Interviewer: The target is an FBP domain-containing protein from Leekyejoonella antrihumi, possibly just one domain of it: MIPLSENMIRDSFINATRGQTKRAELPDLSAPDWSSLDYFGWPDARRPLLAYVAMEIDDELVCVLLRKPESTSRRRILCAWCQDVHEGDSATFYVAPRAGASGRQGNTIGTVICSDFRCSANARRAPKITEMNSTDDAERQFWINLRVAELRDRSTRFIRQLMRD

The starting design is an 87-residue minibinder: QEITVSNPKARERLERLLEALEELAADGSITVLEQWIETFPFPDGTAVAFAFAFRFADDDDEYQAAIVLSDDAEDVDLAEHIERYRR

In silico complex, binder last:
Amino acid sequence: MIPLSENMIRDSFINATRGQTKRAELPDLSAPDWSSLDYFGWPDARRPLLAYVAMEIDDELVCVLLRKPESTSRRRILCAWCQDVHEGDSATFYVAPRAGASGRQGNTIGTVICSDFRCSANARRAPKITEMNSTDDAERQFWINLRVAELRDRSTRFIRQLMRD
Amino acid sequence: QEITVSNPKARERLERLLEALEELAADGSITVLEQWIETFPFPDGTAVAFAFAFRFADDDDEYQAAIVLSDDAEDVDLAEHIERYRR
């Protein structure tokens, strides 16, 4: 994805109040390898139950506010976006208000995302032997390309559902 | 364990989810370890989700799932959802 600036992020929120947008804590935007990301997600450093995701939809930047439960779990959770059950790591159940009047009426949708928002890296990992037993680099790359395409489809579908449904 | 939700549509969805979960446990596919309601406060209301922890019969790992109970949420096929955890 393209590198993001603070103004781009703050101007692209679709499901947050003006106050929430202003108060959102942003990370170091010079740190990410933007070209390797299908989306950019981060927790709020000051508000530990809040997180954010920014994504390009039809060449437009969209940013959404997410909330997680207070409870923590060491149980394994299936990420709905990269479709991976991480060993030693957790995915987090997030709830997002819908955009517009529907969200102001209290309507929300939920999803499970990797807690550290590493779905792009997970989609690009080498296949396990149980997933693909091939030494051909082209076959392995094709498998990775399919996982990345599916990640983009699932994450985009969630954002479109949140925008208008 | 009694789980209570005040919204009628969310309650109906919860009841269907509880029935499906009981059926999966009864046929031995999974063991249900825990179930509860998660609440998520927002300025314009409170979102609720049904959450549960489970184990497959032949797997020592514990898994967790959650399903939003909002009015306009899509119905979830719980058996299909749980099967996605198998790899």

Where do they meet?

Designer: The binder's sheet lies across target Phe93, Val95 and Ile109, and its third strand pairs with the backbone of target Arg76. Binder carboxylates form salt bridges with target Arg75, Arg76 and Arg98, while the binder's second helix rests on target Ile77 and Leu78. Every structure and binding effect here is a computed prediction, not a measurement.

Interviewer: With the starting design as the reference, what do F42W and Y85M do?

Designer: They are predicted to be damaging. In the reference, Phe42 on the binder's first strand lies against target Arg67, Val95, Pro97 and Thr108, and helical Tyr85 covers target Ile77 and Leu78. The new design cannot be placed reliably, so blame is uncertain.

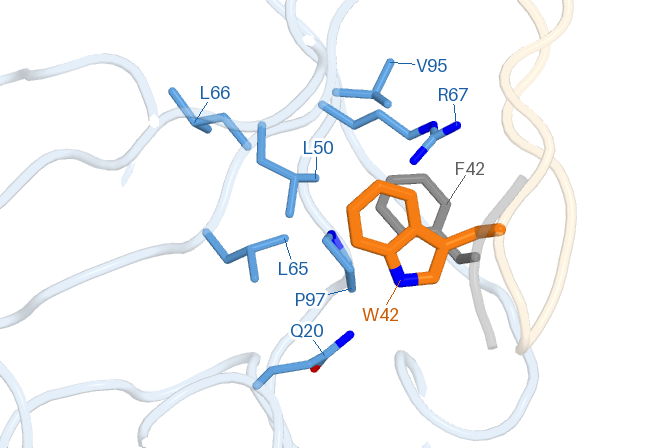
F42W near target Arg67, Val95 and Pro97, with the old side chain gray, the new one orange and target residues blue. The close-ups each come from a single predicted structure, whose polar contacts are dashed; only those that persist from model to model count as bonds in the text.

Interviewer: What about D72P with Y85L?

Designer: The predicted effect is strongly negative, and no dependable complex emerges. Proline cannot make the salt bridge from the binder's loop residue Asp72 to target Arg98, and leucine lacks Tyr85's broad ring. Either loss could matter.

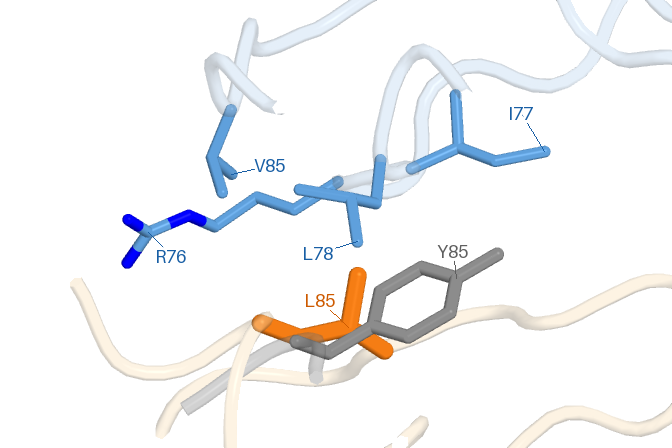
Y85L beside target Arg76, Ile77, Leu78 and Val85.

Interviewer: And E34W with Y85W?

Designer: These are predicted to be tolerated, without displacing the reference. On the binder's first strand, Trp34 trades a salt bridge with target Arg75 for packing against it. Binder Trp85 touches target Leu78 and Val85 and hydrogen-bonds to the backbone of target Arg76. The binder sits differently, though, so these rings may not suit the original arrangement.

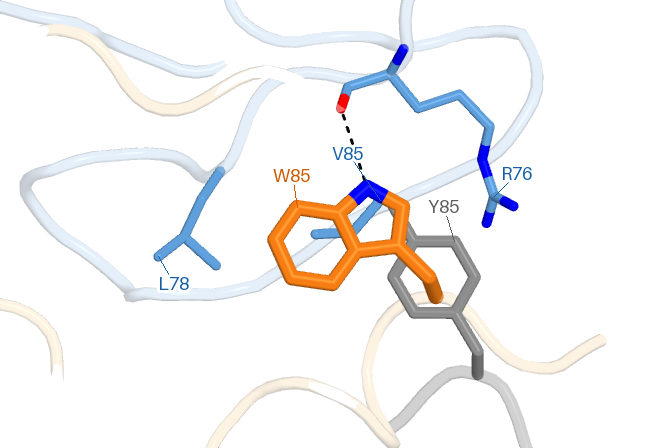
Y85W with target Arg76, Leu78 and Val85, the old binder superimposed on the new pose.

Interviewer: How do A49L and A66I fare?

Designer: Affinity is expected to stay about level, so the reference stands. These positions, on the binder's second and third strands, touch target Phe93 before and after. Binder Phe40 loses contact with target Lys68 and Val95, and binder Pro41 loses a backbone hydrogen bond, perhaps offsetting the added hydrophobic bulk.

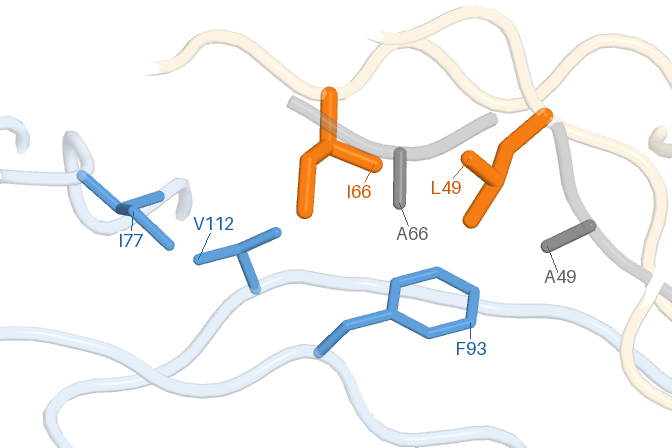
A66I and A49L near target Ile77, Phe93 and Val112.

Interviewer: What happens with G45Y and A53G?

Designer: The pair is predicted to be advantageous and becomes the reference. Both lie on the binder's second strand. Gly45 has no lasting contact, whereas Tyr45 lies on target Gly106 and Thr108 and hydrogen-bonds to the backbone of target Gly103. Binder Gly53 gives up most of alanine's contact with target Arg75. The ring's added surface is a plausible cause, but neither change is tested alone.

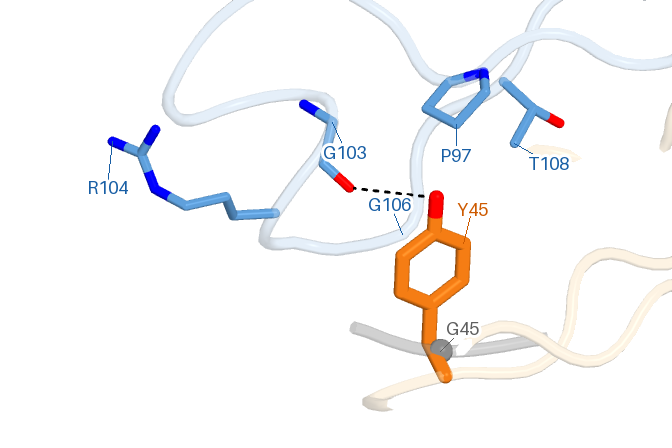
G45Y among target Pro97, Gly103, Arg104, Gly106 and Thr108.

Interviewer: What follows from D72E and Y85N?

Designer: By the model, this design is far less likely to bind, and its position on the target is unresolved. Glutamate keeps the charge facing target Arg98 but lengthens the side chain. Small, polar asparagine seems a poor cover for target Ile77 and Leu78. Their effects cannot be separated.

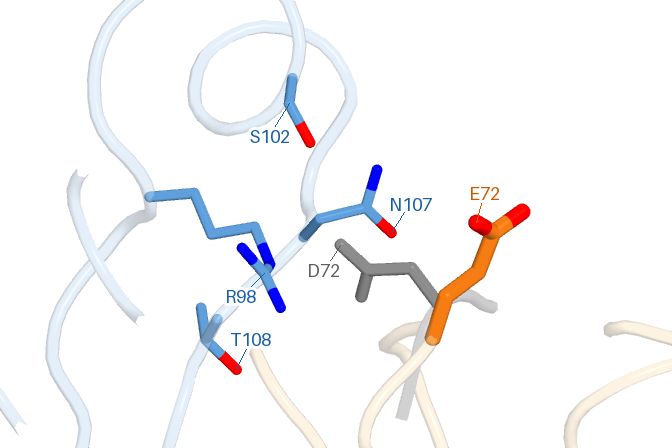
D72E near target Arg98, Ser102, Asn107 and Thr108, the variant superimposed on the earlier design's pose.

Interviewer: Take F42I with D71E.

Designer: The predicted effect is neutral, and neither is kept. Binder Ile42 holds on to target Arg67 and Pro97 but loses Val95, suggesting that an aliphatic side chain can do much of the ring's job. Binder loop position 71 only grazes target Asn107 with either acid.

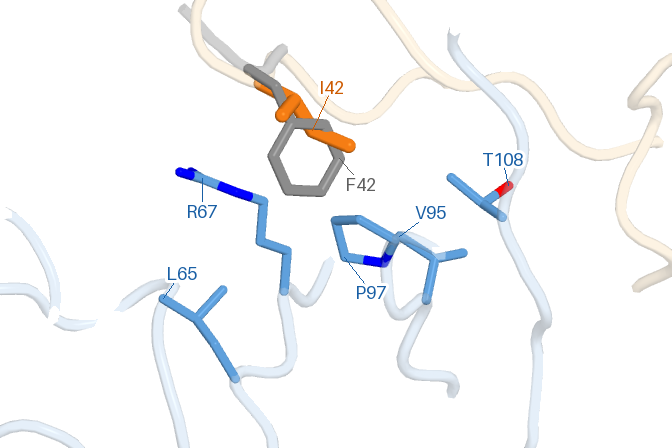
F42I beside target Arg67, Val95, Pro97 and Thr108.

Interviewer: And A66L with R87Y?

Designer: They are predicted to destabilize the complex severely. In the reference, binder Ala66 touches target Phe93, and terminal Arg87 has no persistent partner. With no trustworthy placement for the new design, contacts cannot explain the drop.

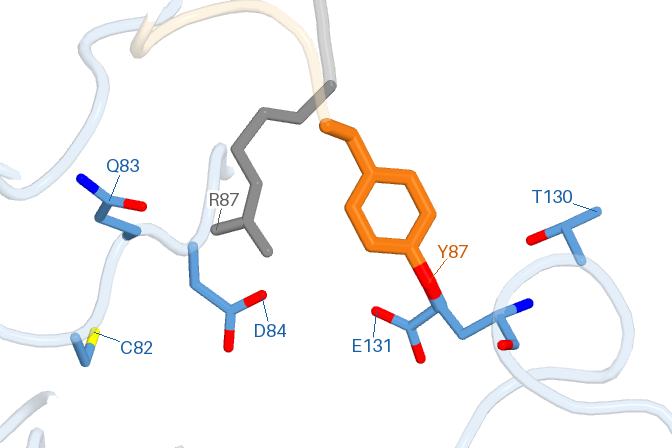
R87Y near target Cys82, Gln83, Asp84, Thr130 and Glu131.

Interviewer: What comes of A66I with V68D?

Designer: This combination is expected to enhance affinity greatly, and it becomes the reference. On the binder's third strand, Ile66 reaches target Ile77 as well as Phe93. Asp68 keeps valine's contacts with target Phe93 and Gly110 and adds a hydrogen bond to the Gly110 backbone. A carboxylate can suit a greasy patch when it has such a partner. Binder Glu74 also gains a salt bridge with target Arg157, while binder Tyr45 loses its bond to target Gly103. Since A66I is neutral alongside A49L, Asp68 may be important, though it is never introduced alone.

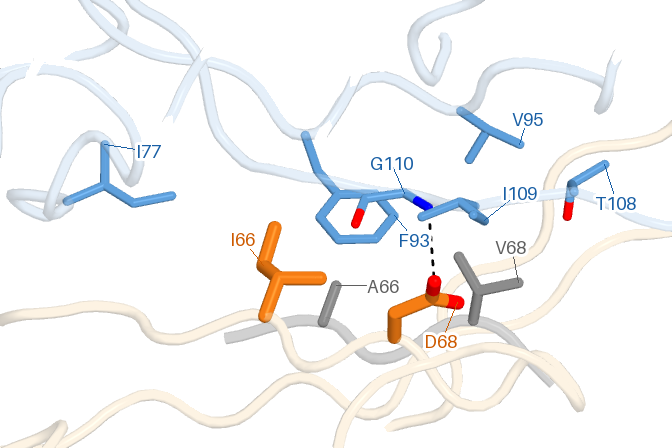
V68D and A66I with target Ile77, Phe93, Val95, Ile109 and Gly110.

Interviewer: How about W36K and H81F?

Designer: They are predicted to stabilize the complex, giving a new reference. On the binder's first strand, Trp36 skims target Arg75 and Lys36 has no regular contact. Helical position 81 only brushes target Leu78 with either ring. These contacts do not explain the gain, although packing shifts elsewhere: binder Tyr45 meets target Pro97, and binder Ala47 meets target Val95.

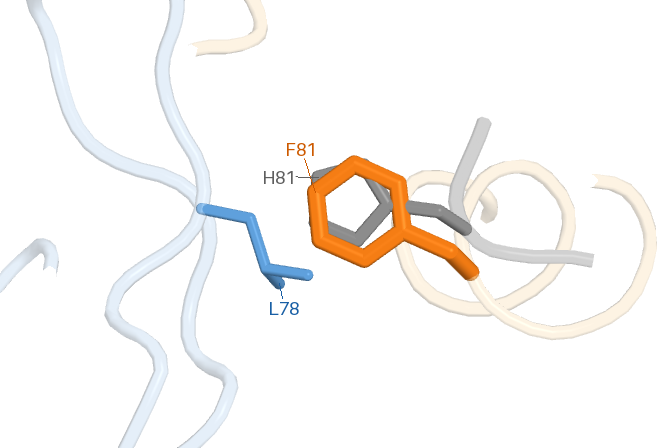
H81F next to target Leu78.

Interviewer: What do D68L and Y85H do?

Designer: They are expected to reduce affinity sharply. Binder Leu68 touches target Phe93 and Ile109, but its side chain cannot hydrogen-bond to target Gly110. Nearby, binder Ser70 loses its bond to the backbone of target Thr108. Binder His85 keeps target Leu78 but releases Ile77. Lost polar anchoring and reduced helix packing may both contribute.

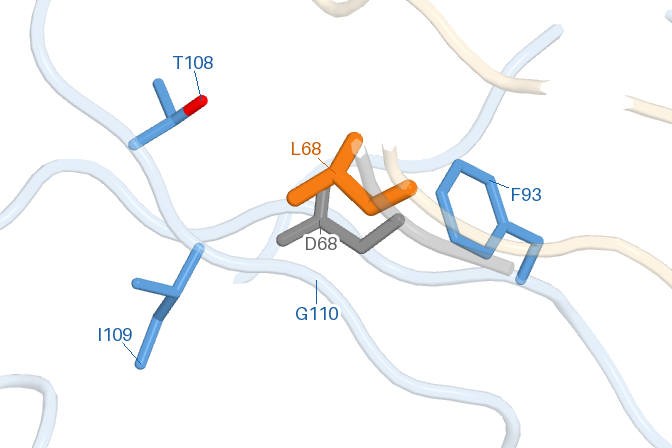
D68L among target Phe93, Thr108, Ile109 and Gly110.

Interviewer: And A47Y with I66V?

Designer: The design is less likely to bind, by the model. On the binder's second strand, Tyr47 adds target Phe93 to alanine's contact with Val95, but binder Phe40 and Phe42 lose those same residues, respectively. The new ring may crowd its neighbours. Meanwhile, the shorter binder Val66 no longer reaches target Ile77.

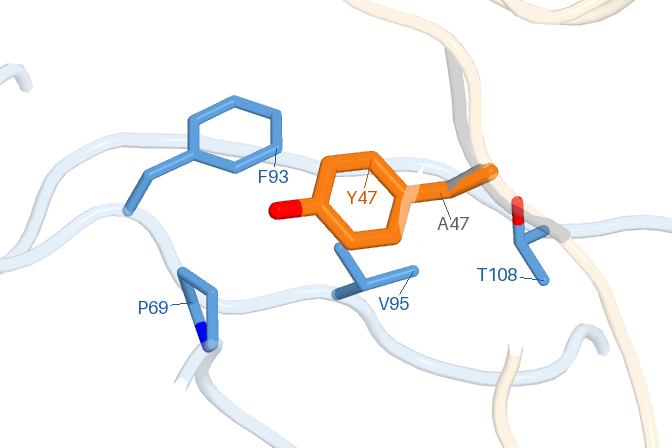
A47Y near target Pro69, Phe93, Val95 and Thr108.

Interviewer: What about A47M and F81K?

Designer: These are predicted to be highly damaging. Binder Met47 loses target Val95 and scarcely reaches Thr108, and binder Asp68 slips off target Phe93. Binder Lys81, like phenylalanine, has little contact with target Leu78. Position 47 may lack room for a long side chain, though the lysine could share the blame.

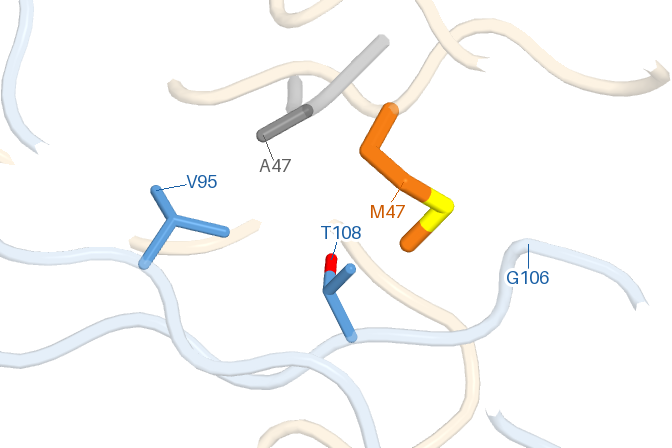
A47M beside target Val95, Gly106 and Thr108.

Interviewer: How does F40E with F81I turn out?

Designer: The predicted effect is negative, and large. On the binder's first strand, Phe40 spans target Pro69 and Phe93, while Glu40 keeps only Pro69. Unlike Asp68, this carboxylate gains no hydrogen bond to the target, which may make it costly beside nonpolar residues. Binder Ile81 stays marginal to target Leu78, but its role is unresolved.

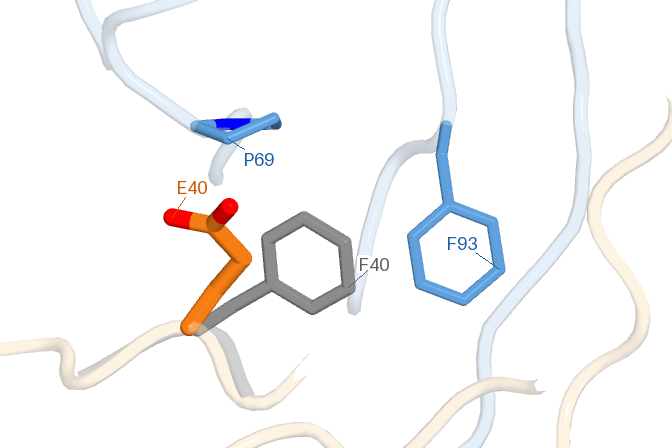
F40E with target Pro69 and Phe93.

Interviewer: And Y45F with E74L?

Designer: Both together are predicted to be tolerated, leaving the reference in place. Binder Phe45 retains target Pro97, Gly106 and Thr108, though not Val95, so the ring probably matters more than the hydroxyl. In a binder loop, Leu74 packs against target Arg157 and Gln161, which glutamate hardly touches in the reference, with no net benefit.

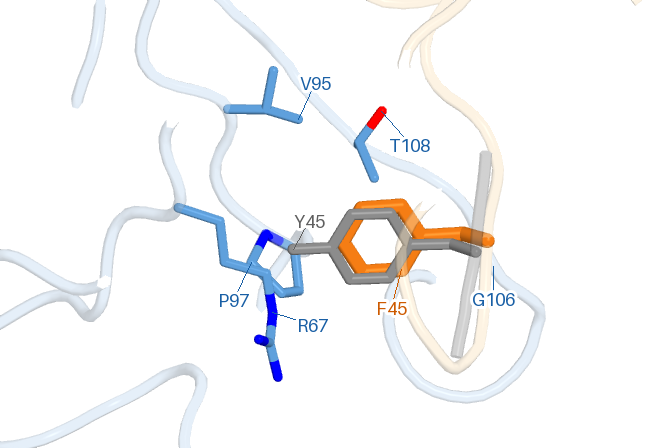
Y45F among target Arg67, Val95, Pro97, Gly106 and Thr108.

Interviewer: Which design is best overall?

Designer: The one carrying W36K, G45Y, A53G, A66I, V68D and H81F: QEITVSNPKARERLERLLEALEELAADGSITVLEQKIETFPFPDYTAVAFAFGFRFADDDDEYQAIIDLSDDAEDVDLAEFIERYRR

By the model, it is far more likely to bind than the starting design, and its interface is predicted with confidence.

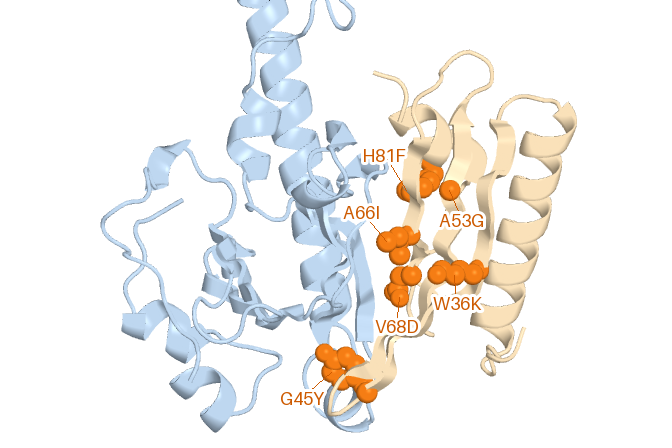
The whole final complex, with the target pale blue, the binder pale orange and side chains that differ from the start as orange spheres.

Interviewer: What does this target want from a binder?

Designer: The changes come in pairs, so single positions are inferences. The predictions favor hydrophobic cover over target Phe93, Val95 and Pro97: in the binder, phenylalanine at 40, phenylalanine or isoleucine at 42, an aromatic ring at 45, alanine at 47, and isoleucine at 66, reaching target Ile77.

Around that core they favor well-placed polar groups. Binder Asp68 and Ser70 bond to the backbone of target Gly110 and Thr108. Binder Glu62 and Gln64 pair with the backbone of target Arg76. Binder Glu34 and Glu62 meet the charge of target Arg75, binder Asp61 that of Arg76, and binder Asp72 that of Arg98. On the binder's helix, they favor a large aromatic at 85 over target Leu78, and keeping Phe81 despite its slight contact.

The binder changes to avoid, going by the predictions, are bulk at 47, an acid at 40, tryptophan at 42, leucine or valine at 66, replacing Asp68 with leucine, replacing Asp72, and anything smaller than tyrosine at 85.